The target was a response regulatory domain-containing protein from the Cyanobacteriota/Melainabacteria group, possibly a single domain of it: MASILIIDDSAVQRVILRKILEKEGHDIIGDSSSGQDAIKLYKETKPDIVILDIVLYDANGIAILDELMNYDKQANVIMCSCTALRNVIAESIQLGAKGFMVKPVKSHLLLKTINKIMETNKSINESKNIS

The starting binder was a nanobody (VHH): QVQLQESGGGLVQAGGSLRLSCAASGTIDMIIYEGWYRQAPGKERELVASINGLGIIDYADSVKGRFTISRDNAKNTVYLQMNSLKPEDTAVYYCAVTPLRGGVFIASELYWGQGTQVTVSS

Predicted starting complex, target first:
Amino acid sequence: MASILIIDDSAVQRVILRKILEKEGHDIIGDSSSGQDAIKLYKETKPDIVILDIVLYDANGIAILDELMNYDKQANVIMCSCTALRNVIAESIQLGAKGFMVKPVKSHLLLKTINKIMETNKSINESKNIS
Amino acid sequence: QVQLQESGGGLVQAGGSLRLSCAASGTIDMIIYEGWYRQAPGKERELVASINGLGIIDYADSVKGRFTISRDNAKNTVYLQMNSLKPEDTAVYYCAVTPLRGGVFIASELYWGQGTQVTVSS
């Protein structure tokens, strides 16, 4: 189970993501159509995962990713995009994104991505507690 | 499934050179991260060299100036040119990639080759 913040200016996309994620027991603790709200919402909700669209009507999602990662180096951001451009994906990862998905988002791949991120976080936390 | 095939390892005298190749095949949309790692007996696997989708290259300090990573995206192949080899470079060398597959990339999901032995004699 993970707490999830969704930033995507498509109402249809937000509904699709919410249905997939809530069916699997994840908690959508915030969603917004506005990239300019992203940092404020991140601070308020402290999500385990942010699903962030690259193209937003009011912002560049890559710039929002950079801002989130500068605020919280531990932020887990999954980028979403309509296209799979090598340089865009590579820039997202260089900035700290933990995942990238090309729309339309397939439910089993979204869920796999979330599970992998949450497994990695658990392993890191257990190592710190032991040492 | 992603499959990686390393080649180019072997036995070489100190000061010699080897060129490793790693060919990726399987269900891959594109490769975003490629790296070479090595593991000597009884030691942890360590990063040797990496290249990302922006072309940014990183080398371990112990190999800087001696090793060169490069890639051929058309062939899904990454190379490691190893010059001025030292006995300390003796290890099994693994290539690793992180691909976009089925429209999804997961940063923590590395796919590994089987490894190729490099042995440097004095």

Residues are numbered sequentially along each chain, without an antibody numbering scheme. All structures and changes in binding described here were computed, and none has been tested by experiment.

The site had two parts. The binder's CDR1 and CDR2 lay against a target helix running through Arg86, Ile89, Ala90, Ile93 and Gln94. Its CDR3 made backbone hydrogen bonds with target Lys98, Phe100 and Val102, along a strand and the adjoining loop, and reached another helix bearing Leu109, Lys112, Thr113 and Lys116. Each round mutated the best design so far, called the parent sequence, and was compared with it.

## Round 1

Ile31Val, Phe105Leu and Leu110Gln together increased predicted affinity greatly, and this variant became the parent sequence. In CDR1, Val31 retained the backbone hydrogen bond to target Arg86. In CDR3, Leu105 packed on target Ile93 and paired with the Phe100 backbone, just as phenylalanine had. Binder position 110 had no steady contact before or after. Binder Ile32 gained packing on target Arg86, and binder Ala107 on target Ile93. The smaller side chains may have let the loops settle closer, though no single mutation could be credited.

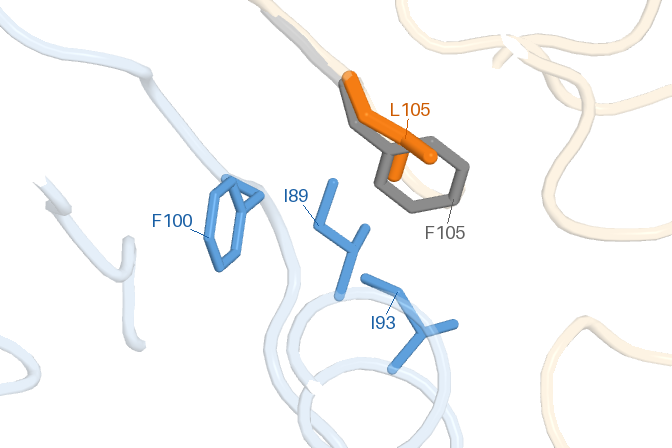
Phe105Leu beside target Ile89, Ile93 and Phe100, with the old side chain gray, the new one orange and target residues blue. Each close-up shows one of several predicted models, with close polar atoms joined by dashes; a bond that most other predictions lack is treated as absent in the text.

## Round 2

With Met30Asp, Val104Leu and Ile106Glu, predicted affinity decreased sharply, and no reliable bound structure emerged. Binder Met30 had packed on target Ala84 and Arg86, Val104 on target Met101 and Leu109, and Ile106 on target Lys112, Thr113 and Lys116. Acids might seem suited to such basic neighbors, but lysine and arginine also offer long hydrocarbon stems, which the original nonpolar residues probably covered better.

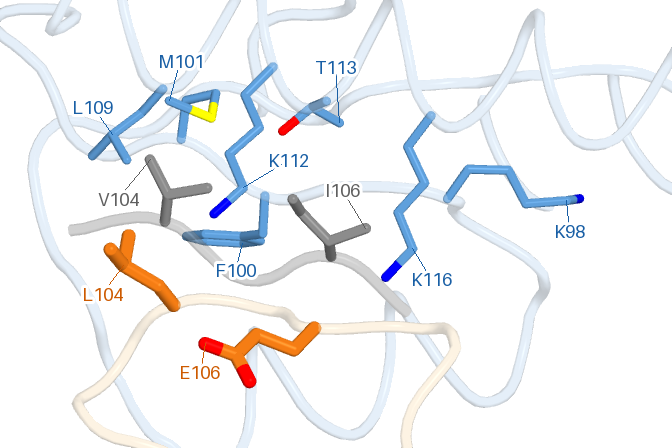
Ile106Glu and Val104Leu near target Met101, Leu109, Lys112, Thr113 and Lys116.

## Round 3

Gly102Thr and Gly103Tyr, both in CDR3, caused a large decrease in predicted affinity. Binder Gly102 had only grazed target Leu109, while Gly103 had hydrogen-bonded to the backbone of target Val102. The variant could not be placed with confidence. Glycine permits backbone angles that other residues resist, and the loop may have needed that freedom to meet the strand.

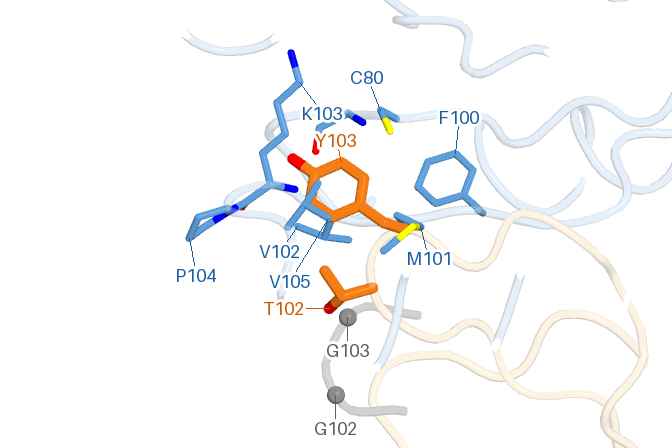
Gly103Tyr and Gly102Thr laid onto the parent's pose, near target Phe100, Met101 and Val102.

## Round 4

Combining Gly53Asn with Leu100Asp lowered predicted affinity steeply and left the binding mode uncertain. Gly53 in CDR2 had sat at the edge of contact with target Arg86 and Ala90, and Leu100 in CDR3 had packed on target Ile89. Aspartate there would put a charge against hydrocarbon, a plausible cost, while asparagine may have crowded the helix.

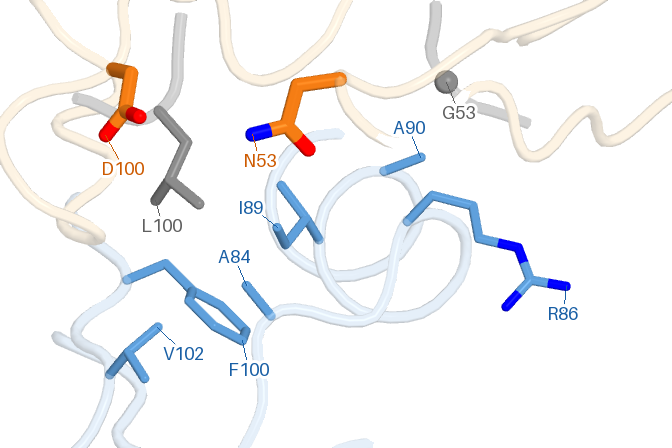
Leu100Asp and Gly53Asn near target Arg86, Ile89, Ala90 and Phe100.

## Round 5

Ile56Leu and Leu105Lys gave much lower predicted affinity, with no dependable model of the complex. Ile56 in CDR2 had merely brushed target Gln94, and its replacement was conservative. Lysine was the more drastic change, bringing a charge to where binder Leu105 had covered the nonpolar target Ile93.

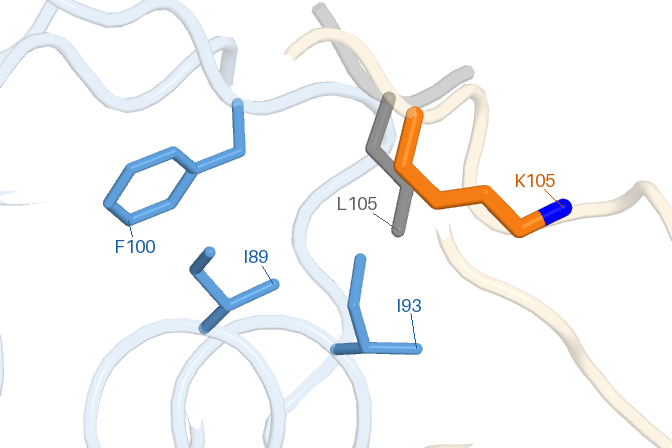
Leu105Lys beside target Ile89, Ile93 and Phe100.

## Round 6

After Asn52Gln, Leu105Ile and Glu109Leu, predicted affinity fell a long way. No convincing pose remained, but the parent showed what was at stake. Binder Asn52 had hydrogen-bonded to target Gln94, and lengthening it could misplace the amide. Binder Glu109 had formed a salt bridge with target Lys112, which leucine cannot do. Isoleucine at 105 also moved the side-chain branch nearer the backbone that paired with target Phe100.

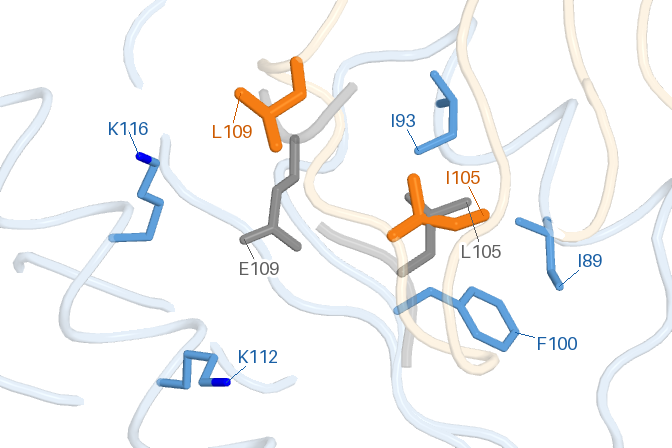
Leu105Ile and Glu109Leu with target Ile93, Phe100, Lys112 and Lys116.

## Round 7

Val31Asp and Ile106Glu decreased predicted affinity heavily, leaving no trustworthy pose. Binder Val31 had bonded to target Arg86 through its backbone, so an acidic side chain promised no automatic gain. As in round 2, glutamate replaced the isoleucine that packed on target Lys112, Thr113 and Lys116. The repetition suggested a preference for nonpolar contact there, although Ile106Glu was never tested alone.

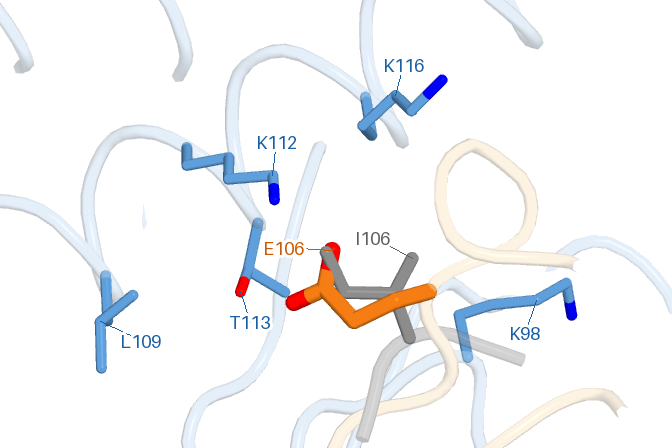
Ile106Glu laid onto the parent's pose, near target Lys112, Thr113 and Lys116.

## Round 8

Gly53Met and Val104Met produced a large drop in predicted affinity. Both methionines found partners: binder Met53 packed on target Arg86, Ile89 and Ala90, and Met104 extended valine's contacts with target Met101 and Leu109 to Leu110. Binder Gly102 also gained a backbone hydrogen bond to target Lys106, and Leu105 packed on target Phe100.

However, binder Val31 lost its hydrogen bond to target Arg86, and Ile32 lost its packing on Arg86 and Ala90. The added bulk seemed to displace CDR1, so the new contacts came at the expense of existing ones.

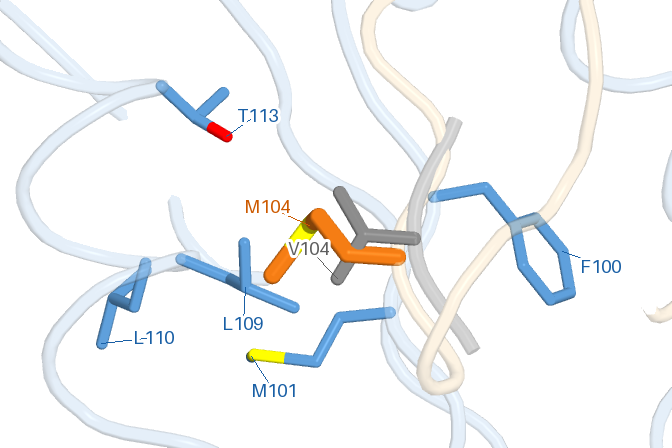
Val104Met near target Met101, Leu109, Leu110 and Thr113.

## Round 9

Met30Trp, Ile32Trp and Leu105Arg reduced predicted affinity severely, and the complex could not be modeled reliably. Binder Met30 had rested on target Ala84 and Arg86, and Ile32 on Arg86, Ile89 and Ala90. Rigid indole rings may have been too large for that surface, while arginine at 105 again brought a charge toward target Ile93.

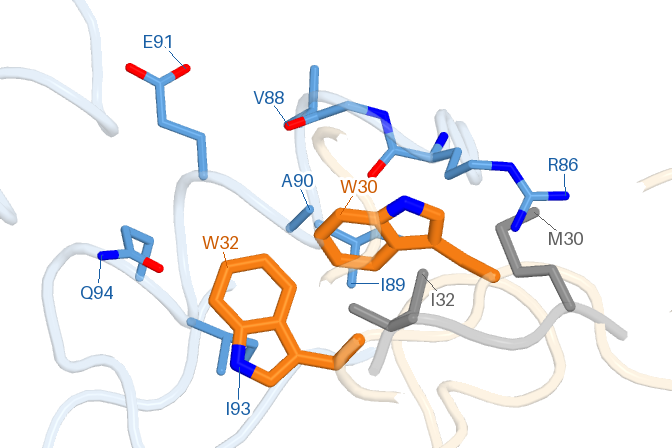
Ile32Trp and Met30Trp laid onto the parent's pose, along target Arg86, Ile89 and Ala90.

## Round 10

For Asn52Ser, Gly53Ala and Val104Gly, predicted affinity was far below the parent's, with no well-defined pose. Serine may have been too short to reach target Gln94 as asparagine had, and alanine added a methyl group close to the helix. Glycine at binder position 104 removed the side chain that had packed on target Met101 and Leu109, and probably loosened the loop.

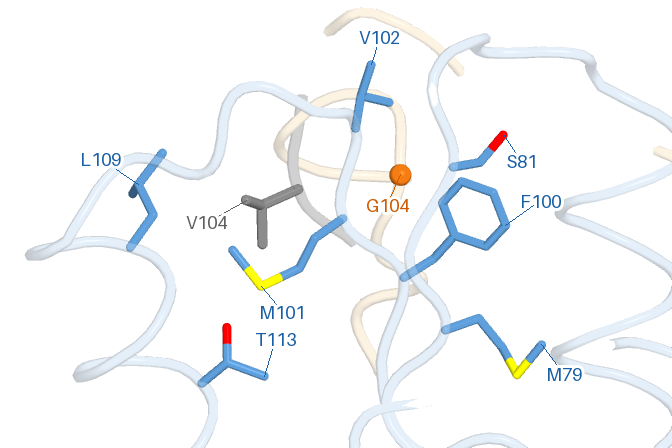
Val104Gly laid onto the parent's pose, near target Met101 and Leu109.

## Round 11

Val31Ile, Leu105Asn and Glu109Asp brought a steep decrease in predicted affinity and no credible bound structure. Ile31 restored a starting residue that had supported the backbone bond to target Arg86. Asparagine offered a polar group to target Ile93 in place of leucine's hydrocarbon. Aspartate kept the charge of binder Glu109, but with less reach toward target Lys112.

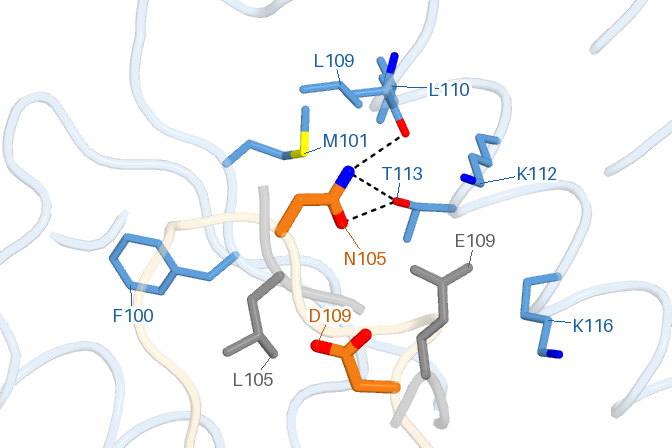
Leu105Asn and Glu109Asp with target Phe100, Lys112 and Lys116.

## Round 12

With Leu105Phe, Ile106Leu and Ala107Pro in CDR3, predicted affinity decreased greatly. Binder Phe105 kept its contacts and added target Ile89, but Leu106 held only target Thr113, losing Lys112 and Lys116. Pro107 still packed on target Ile93 but lost both packing and backbone bonding with Lys98, consistent with proline's lack of an amide hydrogen. Elsewhere, binder Asn73 gained packing on target Arg86, while Asn52 lost its bond to Gln94. The losses apparently outweighed the gains.

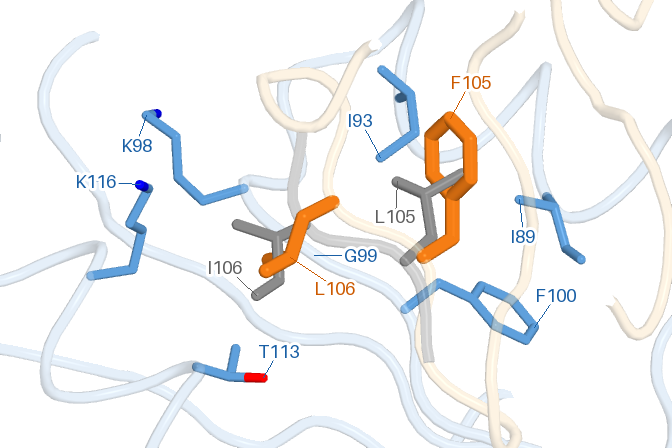
Leu105Phe and Ile106Leu near target Ile89, Ile93, Thr113 and Lys116.

## Round 13

Gly53Ser and Leu100Ile cut predicted affinity sharply, and the binder's placement became uncertain. Serine added a small side chain near target Arg86 and Ala90. Isoleucine kept the nonpolar character of binder Leu100, which had packed on target Ile89, but changed its branching. Shape may have mattered at either position, though the parent's contacts did not explain so large an effect.

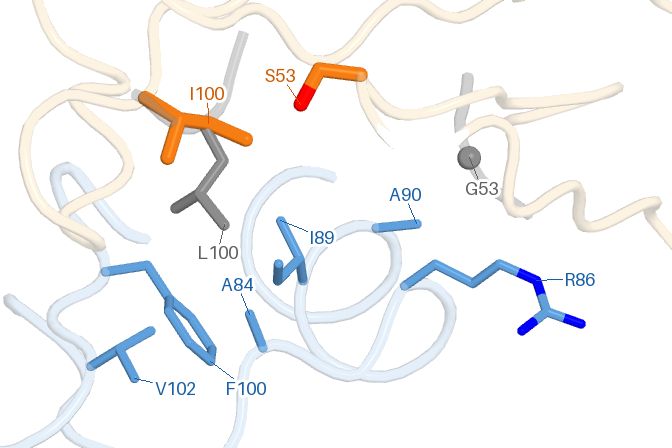
Leu100Ile and Gly53Ser near target Arg86, Ile89 and Ala90.

## Round 14

Glu34Tyr in CDR1 and Asp58Asn in CDR2 increased predicted affinity, and this variant became the parent sequence. Neither position touched the target steadily before or after. Binder framework residue Asn73 gained packing on target Arg86, but it had also done so in round 12, so the contacts gave no clear explanation. Removing these negative charges may have acted indirectly on the binder's loops.

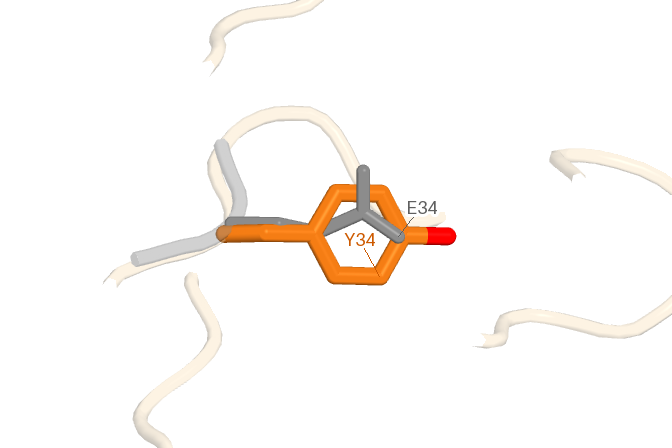
Glu34Tyr, with no target residue close enough to be drawn.

## Round 15

Asn52Gln, Val104Pro and Leu105Ile left predicted affinity far lower than in the new parent, without a reliable pose. The changes at 52 and 105 repeated those of round 6, again altering the partners of target Gln94 and Ile93. Proline replaced the valine that had packed on target Met101 and Leu109, and may have distorted the binder's backbone pairing on either side.

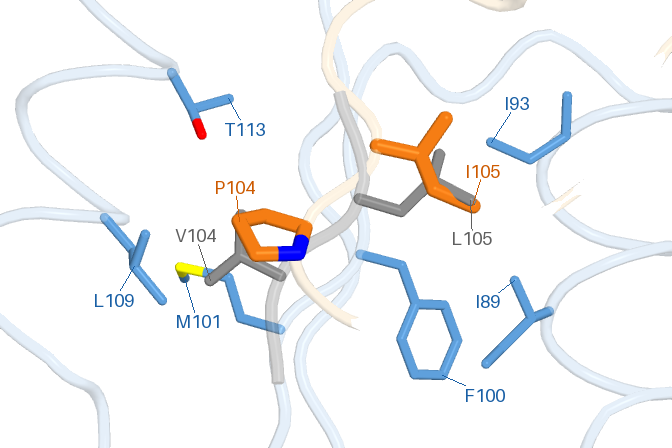
Leu105Ile and Val104Pro near target Ile93, Phe100, Met101 and Leu109.

## Round 16

Gly53Gln, Leu100Phe and Ala107Trp led to a major decrease in predicted affinity, and no pose could be trusted. Binder Gly53 had lightly touched target Arg86, Asn87 and Ala90, Leu100 had packed on Ile89, and Ala107 had fitted against Ile93 and Lys98. Every replacement was larger, making crowding a reasonable inference.

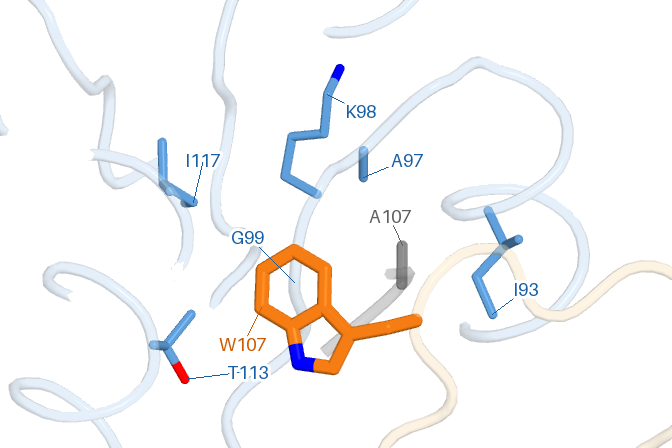
Ala107Trp near target Ile93, Ala97, Lys98 and Gly99.

## Round 17

When Val31Tyr, Gly53Trp and Glu109Tyr were combined, predicted affinity dropped steeply and the binding mode was unresolved. In this parent, binder Val31 only skimmed target Arg86, and Gly53 lay close to the same helix, where large rings may not have fitted. Tyrosine at binder position 109 also gave up the charge needed for the salt bridge with target Lys112.

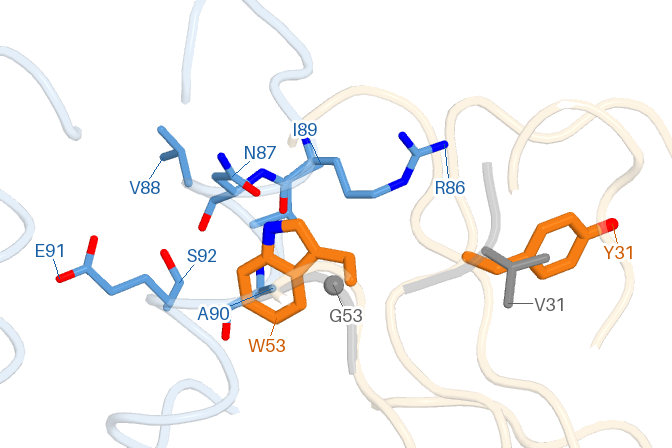
Gly53Trp and Val31Tyr laid onto the parent's pose, near target Arg86, Asn87 and Ala90.

## Round 18

Gly53Ser and Leu105Thr decreased predicted affinity, though less drastically. Binder Ser53 packed on target Arg86 and hydrogen-bonded to its backbone. Thr105 kept the contacts with target Ile93 and Phe100 and added Ile89. Yet binder Ile32 lost its packing on Arg86, as in round 8, suggesting that a side chain at 53 competed with CDR1 for the helix. Threonine's hydroxyl may also have suited the isoleucines poorly.

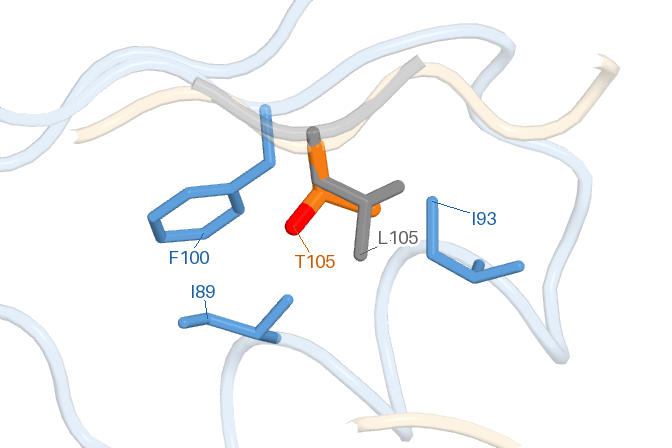
Leu105Thr beside target Ile89, Ile93 and Phe100.

## What the predictions favored

The best design came from round 14, with predicted affinity far above the start. It carried Ile31Val, Glu34Tyr, Asp58Asn, Phe105Leu and Leu110Gln: QVQLQESGGGLVQAGGSLRLSCAASGTIDMVIYYGWYRQAPGKERELVASINGLGIINYADSVKGRFTISRDNAKNTVYLQMNSLKPEDTAVYYCAVTPLRGGVLIASEQYWGQGTQVTVSS

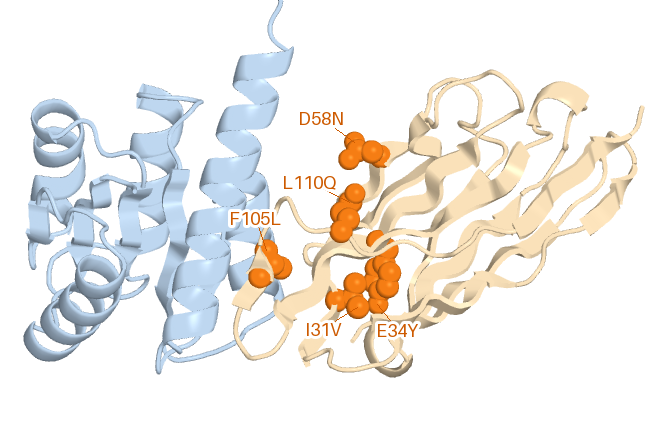
The final complex, with the target pale blue, the binder pale orange and side chains that differ from the start as orange spheres.

Because mutations always came in groups, preferences at single positions remained inferences. The predictions favored a CDR3 whose backbone at Gly103, Leu105 and Ala107 paired with target Val102, Phe100 and Lys98. Around this pairing they favored modest nonpolar side chains: binder Leu100 on target Ile89, Val104 on Met101 and Leu109, Leu105 and Ala107 on Ile93, and Ile106 on Lys112, Thr113 and Lys116.

Along the target helix from Arg86 to Gln94, the favored design packed with binder Met30, Ile32, Leu54 and Ile56 and kept glycine at 53. Its polar anchors were binder Asn52 to target Gln94, Ser108 to Thr120 and Glu109 to Lys112. Away from the contacts, the pair Tyr34 and Asn58 was preferred to the original acids.

The predictions argued against charges at the nonpolar packing positions, large rings in close quarters, proline in the paired stretch of CDR3, and replacing the glycines at 53, 102 and 103. They favored preserving the fit of CDR1 and CDR3 over adding contacts that disturbed it.